Interviewer: The target is a DUF3861 domain-containing protein from Bacillota, or possibly one domain of it. Where does the binder sit?

Designer: On a largely hydrophobic surface formed by the target's helices, bordered by charged side chains and a short loop. Every structure and outcome here is a computed prediction, with no binding measurements behind it.

Interviewer: The target sequence is: MNSSISLTIYDDQDEILAEFTETRIRWGIIEDVVDLSEKLYGKSEREAIQAMGTFIQLVFPKLTKELLRQADVNDIKICFQQIVNVVKNIEGNSEKNVETVKPL

The starting design, a 94-residue minibinder, is: SSLLLLLIAAVLIFVVVFFMPLMLAAGEESEEIERELEEFLEGLEDENVSFSVRFGEGRIEVIIRDKKTGERVRATVDYDKENRKFYVRIEPLN

How are mutants compared?

Designer: Each is made from the reference, the best design so far, and judged against it. Its mutations, all in the binder, carry forward only if it ranks better.

Interviewer: What does S1Q+A10G do?

Designer: It ranks about the same. Gln1 loses the hydrogen bond that Ser1 makes to target Glu91, while Gly10, like the alanine, only grazes target Val33 and Ser37. That terminal hydrogen bond seems dispensable.

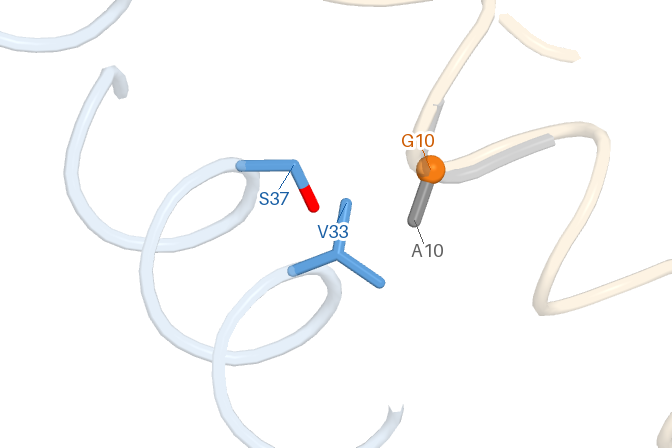
A10G near target Val33 and Ser37, with the old side chain gray, the new residue orange and target residues blue. Only one of the repeated predictions is pictured each time, with dashes for its possible hydrogen bonds; the text goes by what most predictions agree on, which may be fewer bonds.

Interviewer: And L44H+V88I?

Designer: This mutant is predicted to bind worse. In the reference, Leu44 lies against target Gln81 and Val84, and binder Val88 against target Leu40 and Tyr41. The mutant cannot be placed reliably, so its contacts are unknown. Polar histidine may suit its spot poorly, but either mutation could be responsible.

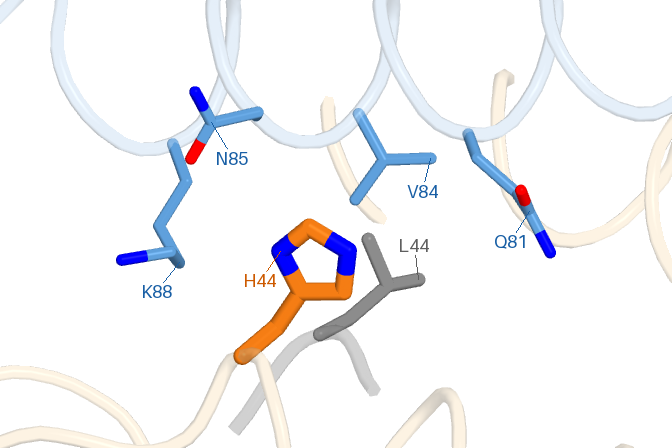
L44H with target Gln81, Val84, Asn85 and Lys88.

Interviewer: What about two tyrosines, V11Y+V88Y?

Designer: It ranks worse, again without a trustworthy pose. Val11, on the binder's first helix, nestles among target Phe55, Ile83 and Val84. Tyrosine may be too bulky there, or at binder position 88.

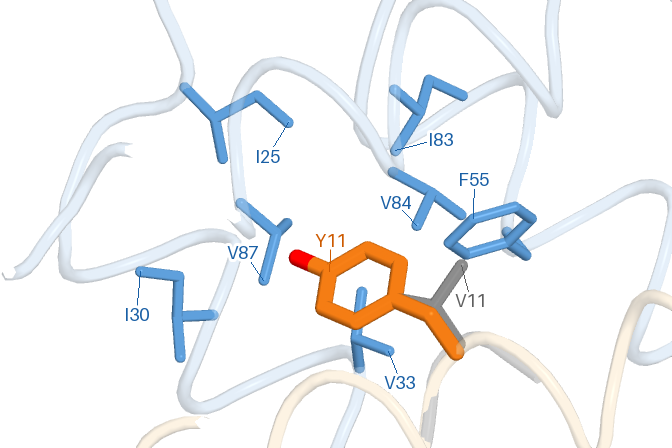
V11Y among target residues including Phe55, Ile83 and Val84.

Interviewer: How does L37F+Y87R fare?

Designer: Predicted binding is essentially unchanged. Binder position 37 has no lasting target contact with either side chain. Arg87 keeps the tyrosine's contact with target Tyr41, perhaps through its long aliphatic stem, but loses Gly42.

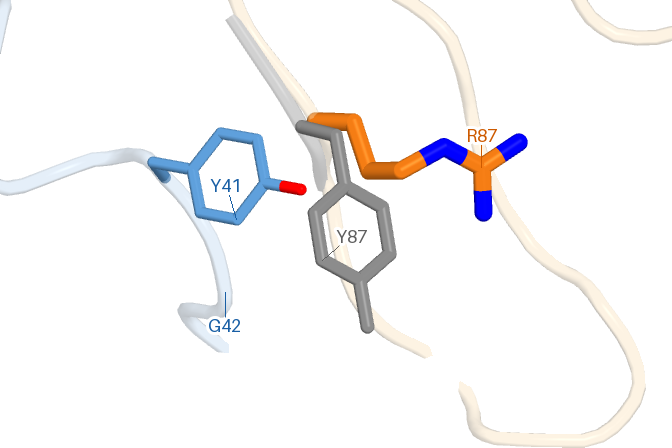
Y87R beside target Tyr41 and Gly42.

Interviewer: And S1K+V11I?

Designer: It ranks level with the reference. Lys1 only brushes target Glu91, despite their opposite charges. Ile11 keeps target Phe55 and Val84 and trades Ile83 for Val87, suggesting room for a slightly larger aliphatic side chain.

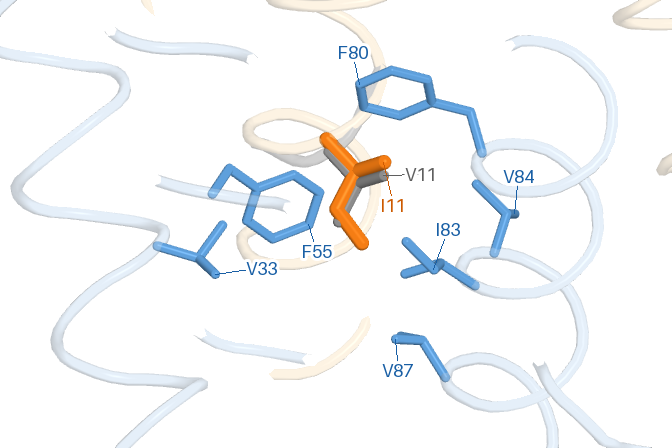
V11I with target residues including Phe55, Ile83, Val84 and Val87.

Interviewer: What happens with A10Q+Y79N?

Designer: The modelled interface is about as good as before. Gln10 gains a hydrogen bond to target Ser37, while the shorter Asn79 gives up the tyrosine's hydrogen bond and packing with target Glu45. These may cancel, or both may matter little.

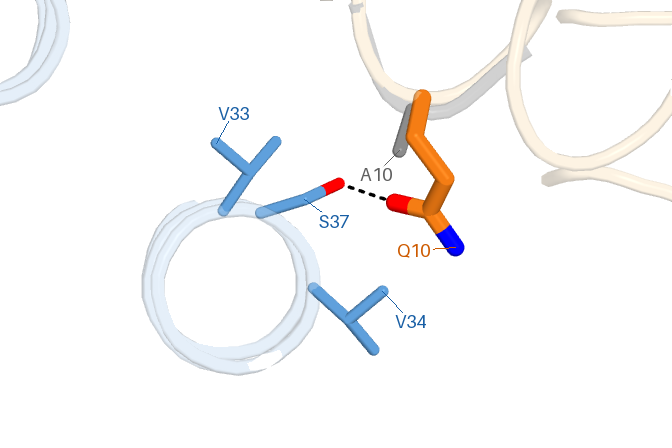
A10Q beside target Val33, Val34 and Ser37.

Interviewer: What about I8M+D46Y?

Designer: It is expected to be a weaker binder, and its placement is uncertain. Both original residues engage target Lys88, Ile8 by packing and Asp46 through a salt bridge. Removing that negative charge is a plausible cause, though the methionine could contribute.

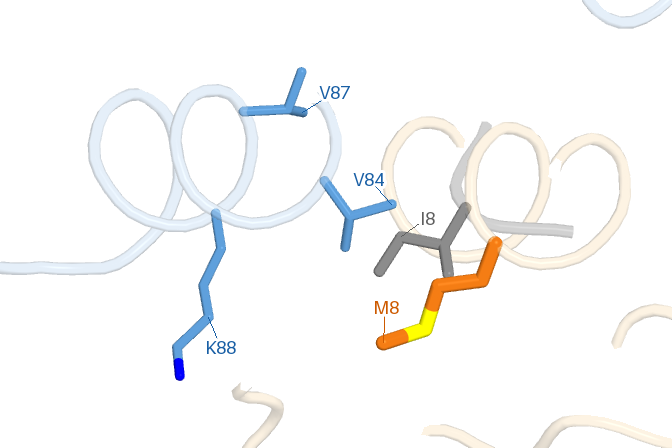
I8M near target Val84, Val87 and Lys88.

Interviewer: And V15A alone?

Designer: It ranks about the same, so the starting design remains the reference. Alanine still reaches target Phe80, which suggests that valine's extra bulk is unnecessary.

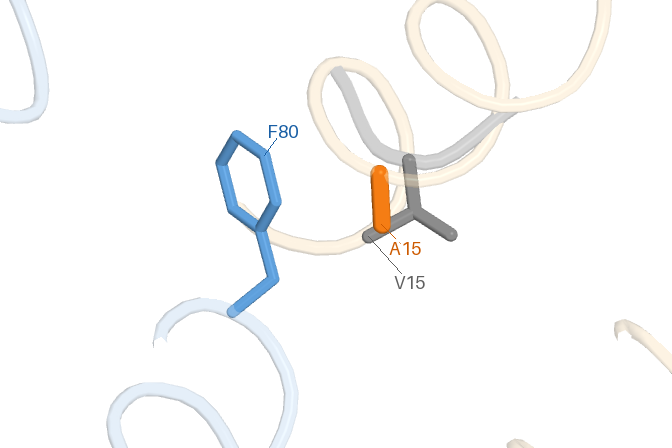
V15A next to target Phe80.

Interviewer: What does I13L+F18L do?

Designer: The modelled interface improves, and this becomes the reference. Leu13, like the isoleucine, only skims target Leu40. Phe18 touches target Met52, Val73 and Lys77, whereas Leu18 keeps just Lys77, and binder Phe40 gains a backbone hydrogen bond to target Gln81. A smaller residue at 18 may let the helices settle more comfortably, though this pair doesn't separate the mutations.

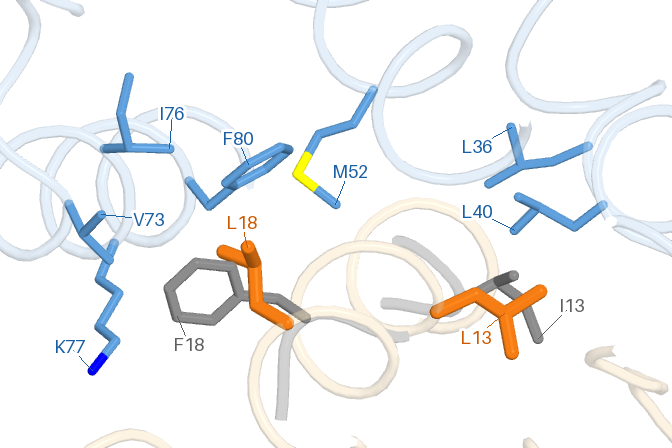
I13L+F18L with target residues including Leu40, Met52, Val73 and Lys77.

Interviewer: How about F14Q+V88W?

Designer: It is predicted to bind far worse. Phe14 fills a hydrophobic pocket of target Leu36, Leu40, Ala51, Met52, Phe55 and Phe80, and Gln14 retains only Met52 and Phe80. Trp88 keeps target Leu40 but loses Ser37, which the valine touches in this reference. A polar amide in that pocket is probably costly, although the tryptophan may share the blame.

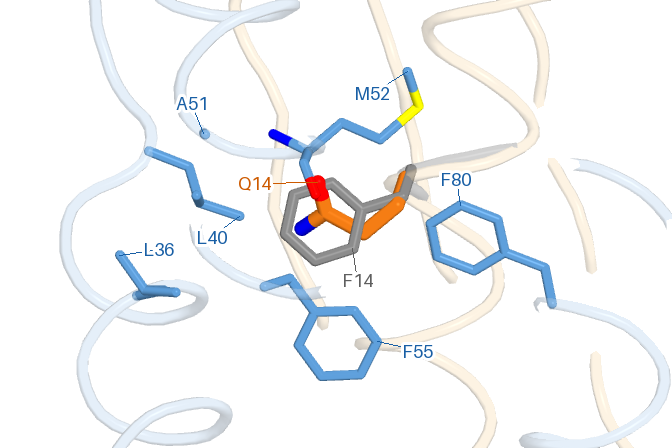
F14Q among target Leu36, Leu40, Ala51, Met52, Phe55 and Phe80.

Interviewer: And L4M+V17I?

Designer: This one is expected to be a stronger binder, and both mutations carry forward. Met4 stays against target Lys88 but loses Val87. Ile17 rests on target Ala48 and Met52, which valine hardly reaches. Its extra carbon may close a gap, though the gain can't be assigned to it alone.

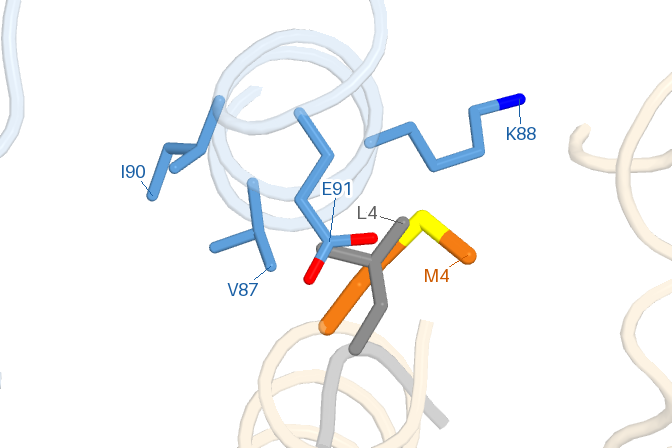
L4M near target Val87, Lys88, Ile90 and Glu91.

Interviewer: What comes of L12I+L18Y?

Designer: The modelled interface deteriorates. Ile12 loses a marginal contact with target Val84. Leu18 now sits against target Met52, and Tyr18 leaves it for Lys77. Binder Phe40 also loses target Phe80 and its backbone hydrogen bond to Gln81, so the ring at 18 may disturb the neighbouring helix.

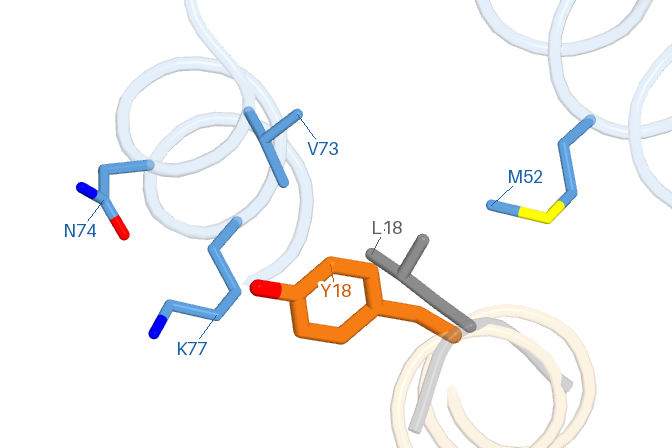
L18Y with target Met52, Val73, Asn74 and Lys77.

Interviewer: And F40Q+V49W?

Designer: It ranks far worse. Phe40, on the binder's second helix, covers target Lys77, Phe80 and Gln81, while Gln40 merely grazes Lys77. Trp49 still meets target Lys88, but several first-helix contacts disappear. Lost aromatic packing is a likely cause, with crowding by tryptophan also possible.

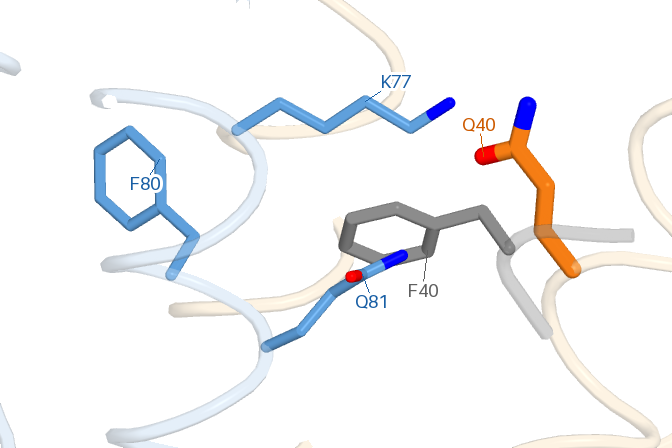
F40Q beside target Lys77, Phe80 and Gln81.

Interviewer: What does P21L do?

Designer: It is predicted to bind better and becomes the reference. Pro21 makes no consistent target contact, whereas Leu21 reaches target Glu45 and Ile49. The gain belongs to this one mutation and probably reflects the added packing. Leucine also has the backbone NH that proline lacks, which may steady the first helix.

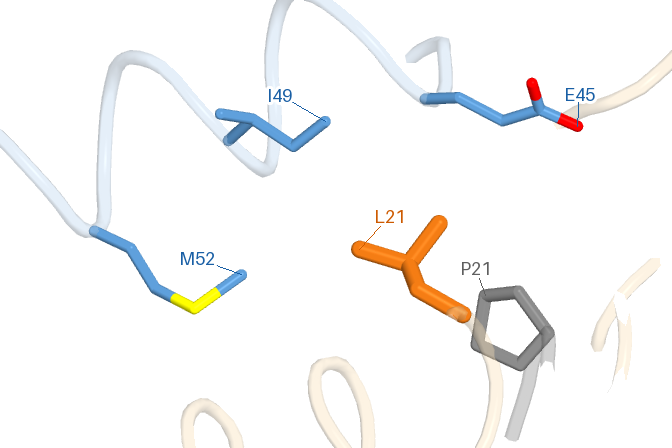
P21L near target Glu45, Ile49 and Met52.

Interviewer: How does F40E+L44T compare?

Designer: It is expected to be a weaker binder. Glu40 scarcely meets target Lys77 and Gln81, and forms no salt bridge. Thr44 keeps target Val84 and the backbone hydrogen bond to Lys88, and swaps packing on Gln81 for a hydrogen bond. The larger contact loss is at 40, suggesting that a complementary charge cannot replace the ring.

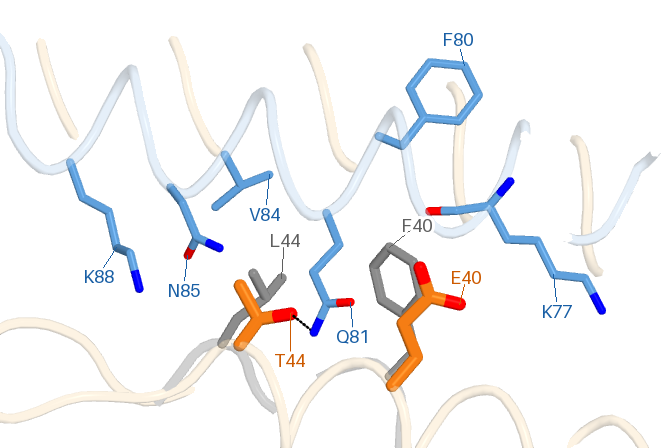
F40E+L44T with target residues including Lys77, Phe80, Gln81 and Val84.

Interviewer: And M4R+L18F?

Designer: This mutant ranks worse. Arg4 lies along target Lys88 as methionine does. The restored Phe18 touches target Val73, Lys77 and Phe80 instead of Met52, and several contacts elsewhere shift. That fits a preference for leucine over a ring at 18, although each comparison includes a second mutation.

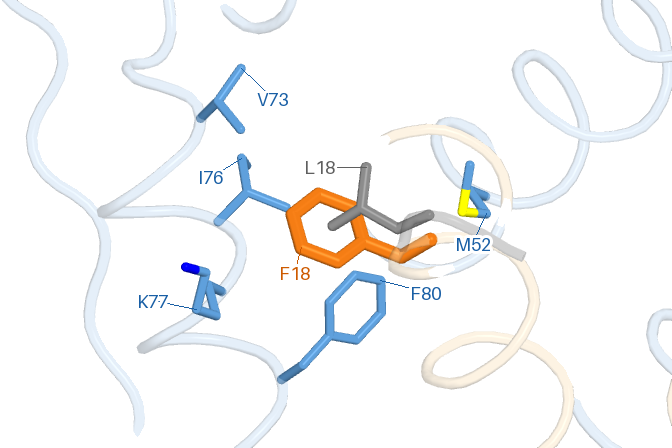
L18F among target Met52, Val73, Ile76, Lys77 and Phe80.

Interviewer: What about S1A+F14Y?

Designer: It is predicted to bind about as well. Ala1 loses a faint contact with target Glu91. Tyr14 preserves the phenylalanine's pocket contacts and adds a hydrogen bond to target Asp32. The ring seems to be what matters, and the new bond may only repay the cost of burying a hydroxyl.

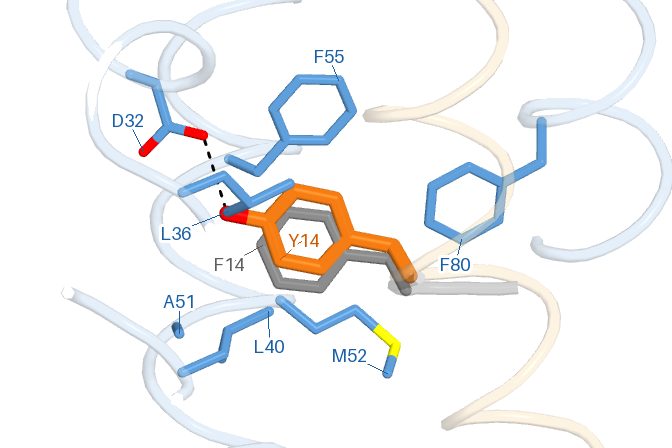
F14Y with target residues including Asp32, Leu36, Phe55 and Phe80.

Interviewer: And K85W+F86Y?

Designer: The modelled interface deteriorates sharply. Both lie on the binder's fourth strand, alongside the target loop. Trp85 keeps target Gly42 and Lys43 and adds Ser44. Tyr86 retains target Lys43 and Glu45, but loses the backbone hydrogen bond with Gly42 and the packing on Ala48. Either larger side chain might pull the strand out of alignment.

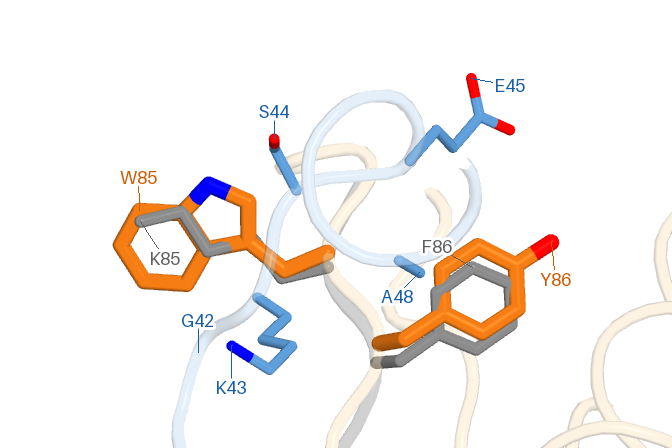
K85W+F86Y beside target Gly42, Lys43, Ser44, Glu45 and Ala48.

Interviewer: How does M4R+V15A fare?

Designer: It ranks about the same, so the reference stays. Arg4 keeps target Lys88, adds a hydrogen bond to its backbone and reaches Glu91, while Ala15 still touches target Phe80. Since V15A alone is neutral in the starting design, arginine appears tolerated, which points to Phe18 as the problem in M4R+L18F.

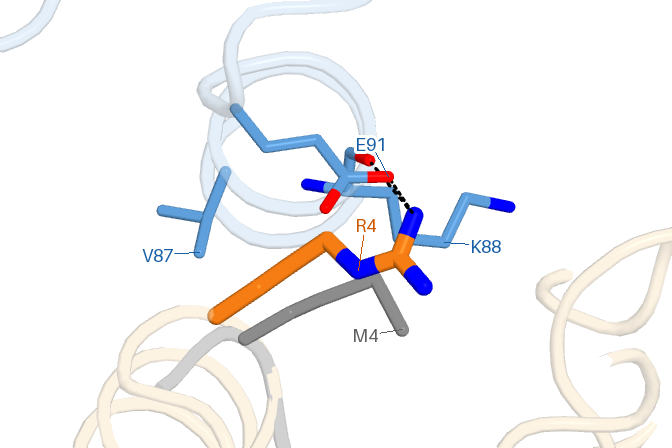
M4R near target Val87, Lys88 and Glu91.

Interviewer: Which design is best overall?

Designer: The one carrying L4M+I13L+V17I+F18L+P21L. It ranks far better than the start, and its interface is predicted with confidence. Its sequence is: SSLMLLLIAAVLLFVVILFMLLMLAAGEESEEIERELEEFLEGLEDENVSFSVRFGEGRIEVIIRDKKTGERVRATVDYDKENRKFYVRIEPLN

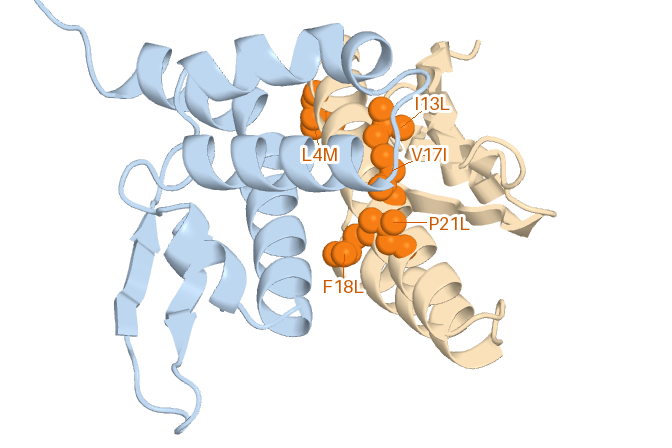
The final complex, with the target pale blue, the binder pale orange and side chains that differ from the start as orange spheres.

Interviewer: What does this target want from a binder?

Designer: The predictions favor a hydrophobic first helix, with phenylalanine or tyrosine at 14 filling the pocket around target Phe55 and Phe80. Around it they favor aliphatic residues: valine or isoleucine at 11, Ile17 and Leu18 against target Met52, and Leu21 reaching target Ile49. Of the retained mutations, only P21L shows its benefit in isolation.

On the second helix, they favor keeping Phe40 over target Phe80 and Leu44 against target Val84, flanked by salt bridges from binder Glu36 and Asp46 to target Lys77 and Lys88. On the fourth strand, they favor keeping Lys85, Phe86 and a compact Val88, with the backbone paired to the target loop.

Binder positions 1, 10, 15 and 87 tolerate the substitutions seen here, and extra side-chain hydrogen bonds bring no evident gain. The changes to avoid, judging from paired mutations, are polar replacements for the rings at 14 and 40, aromatic residues at 11 and 18, and added bulk at 85, 86 and 88.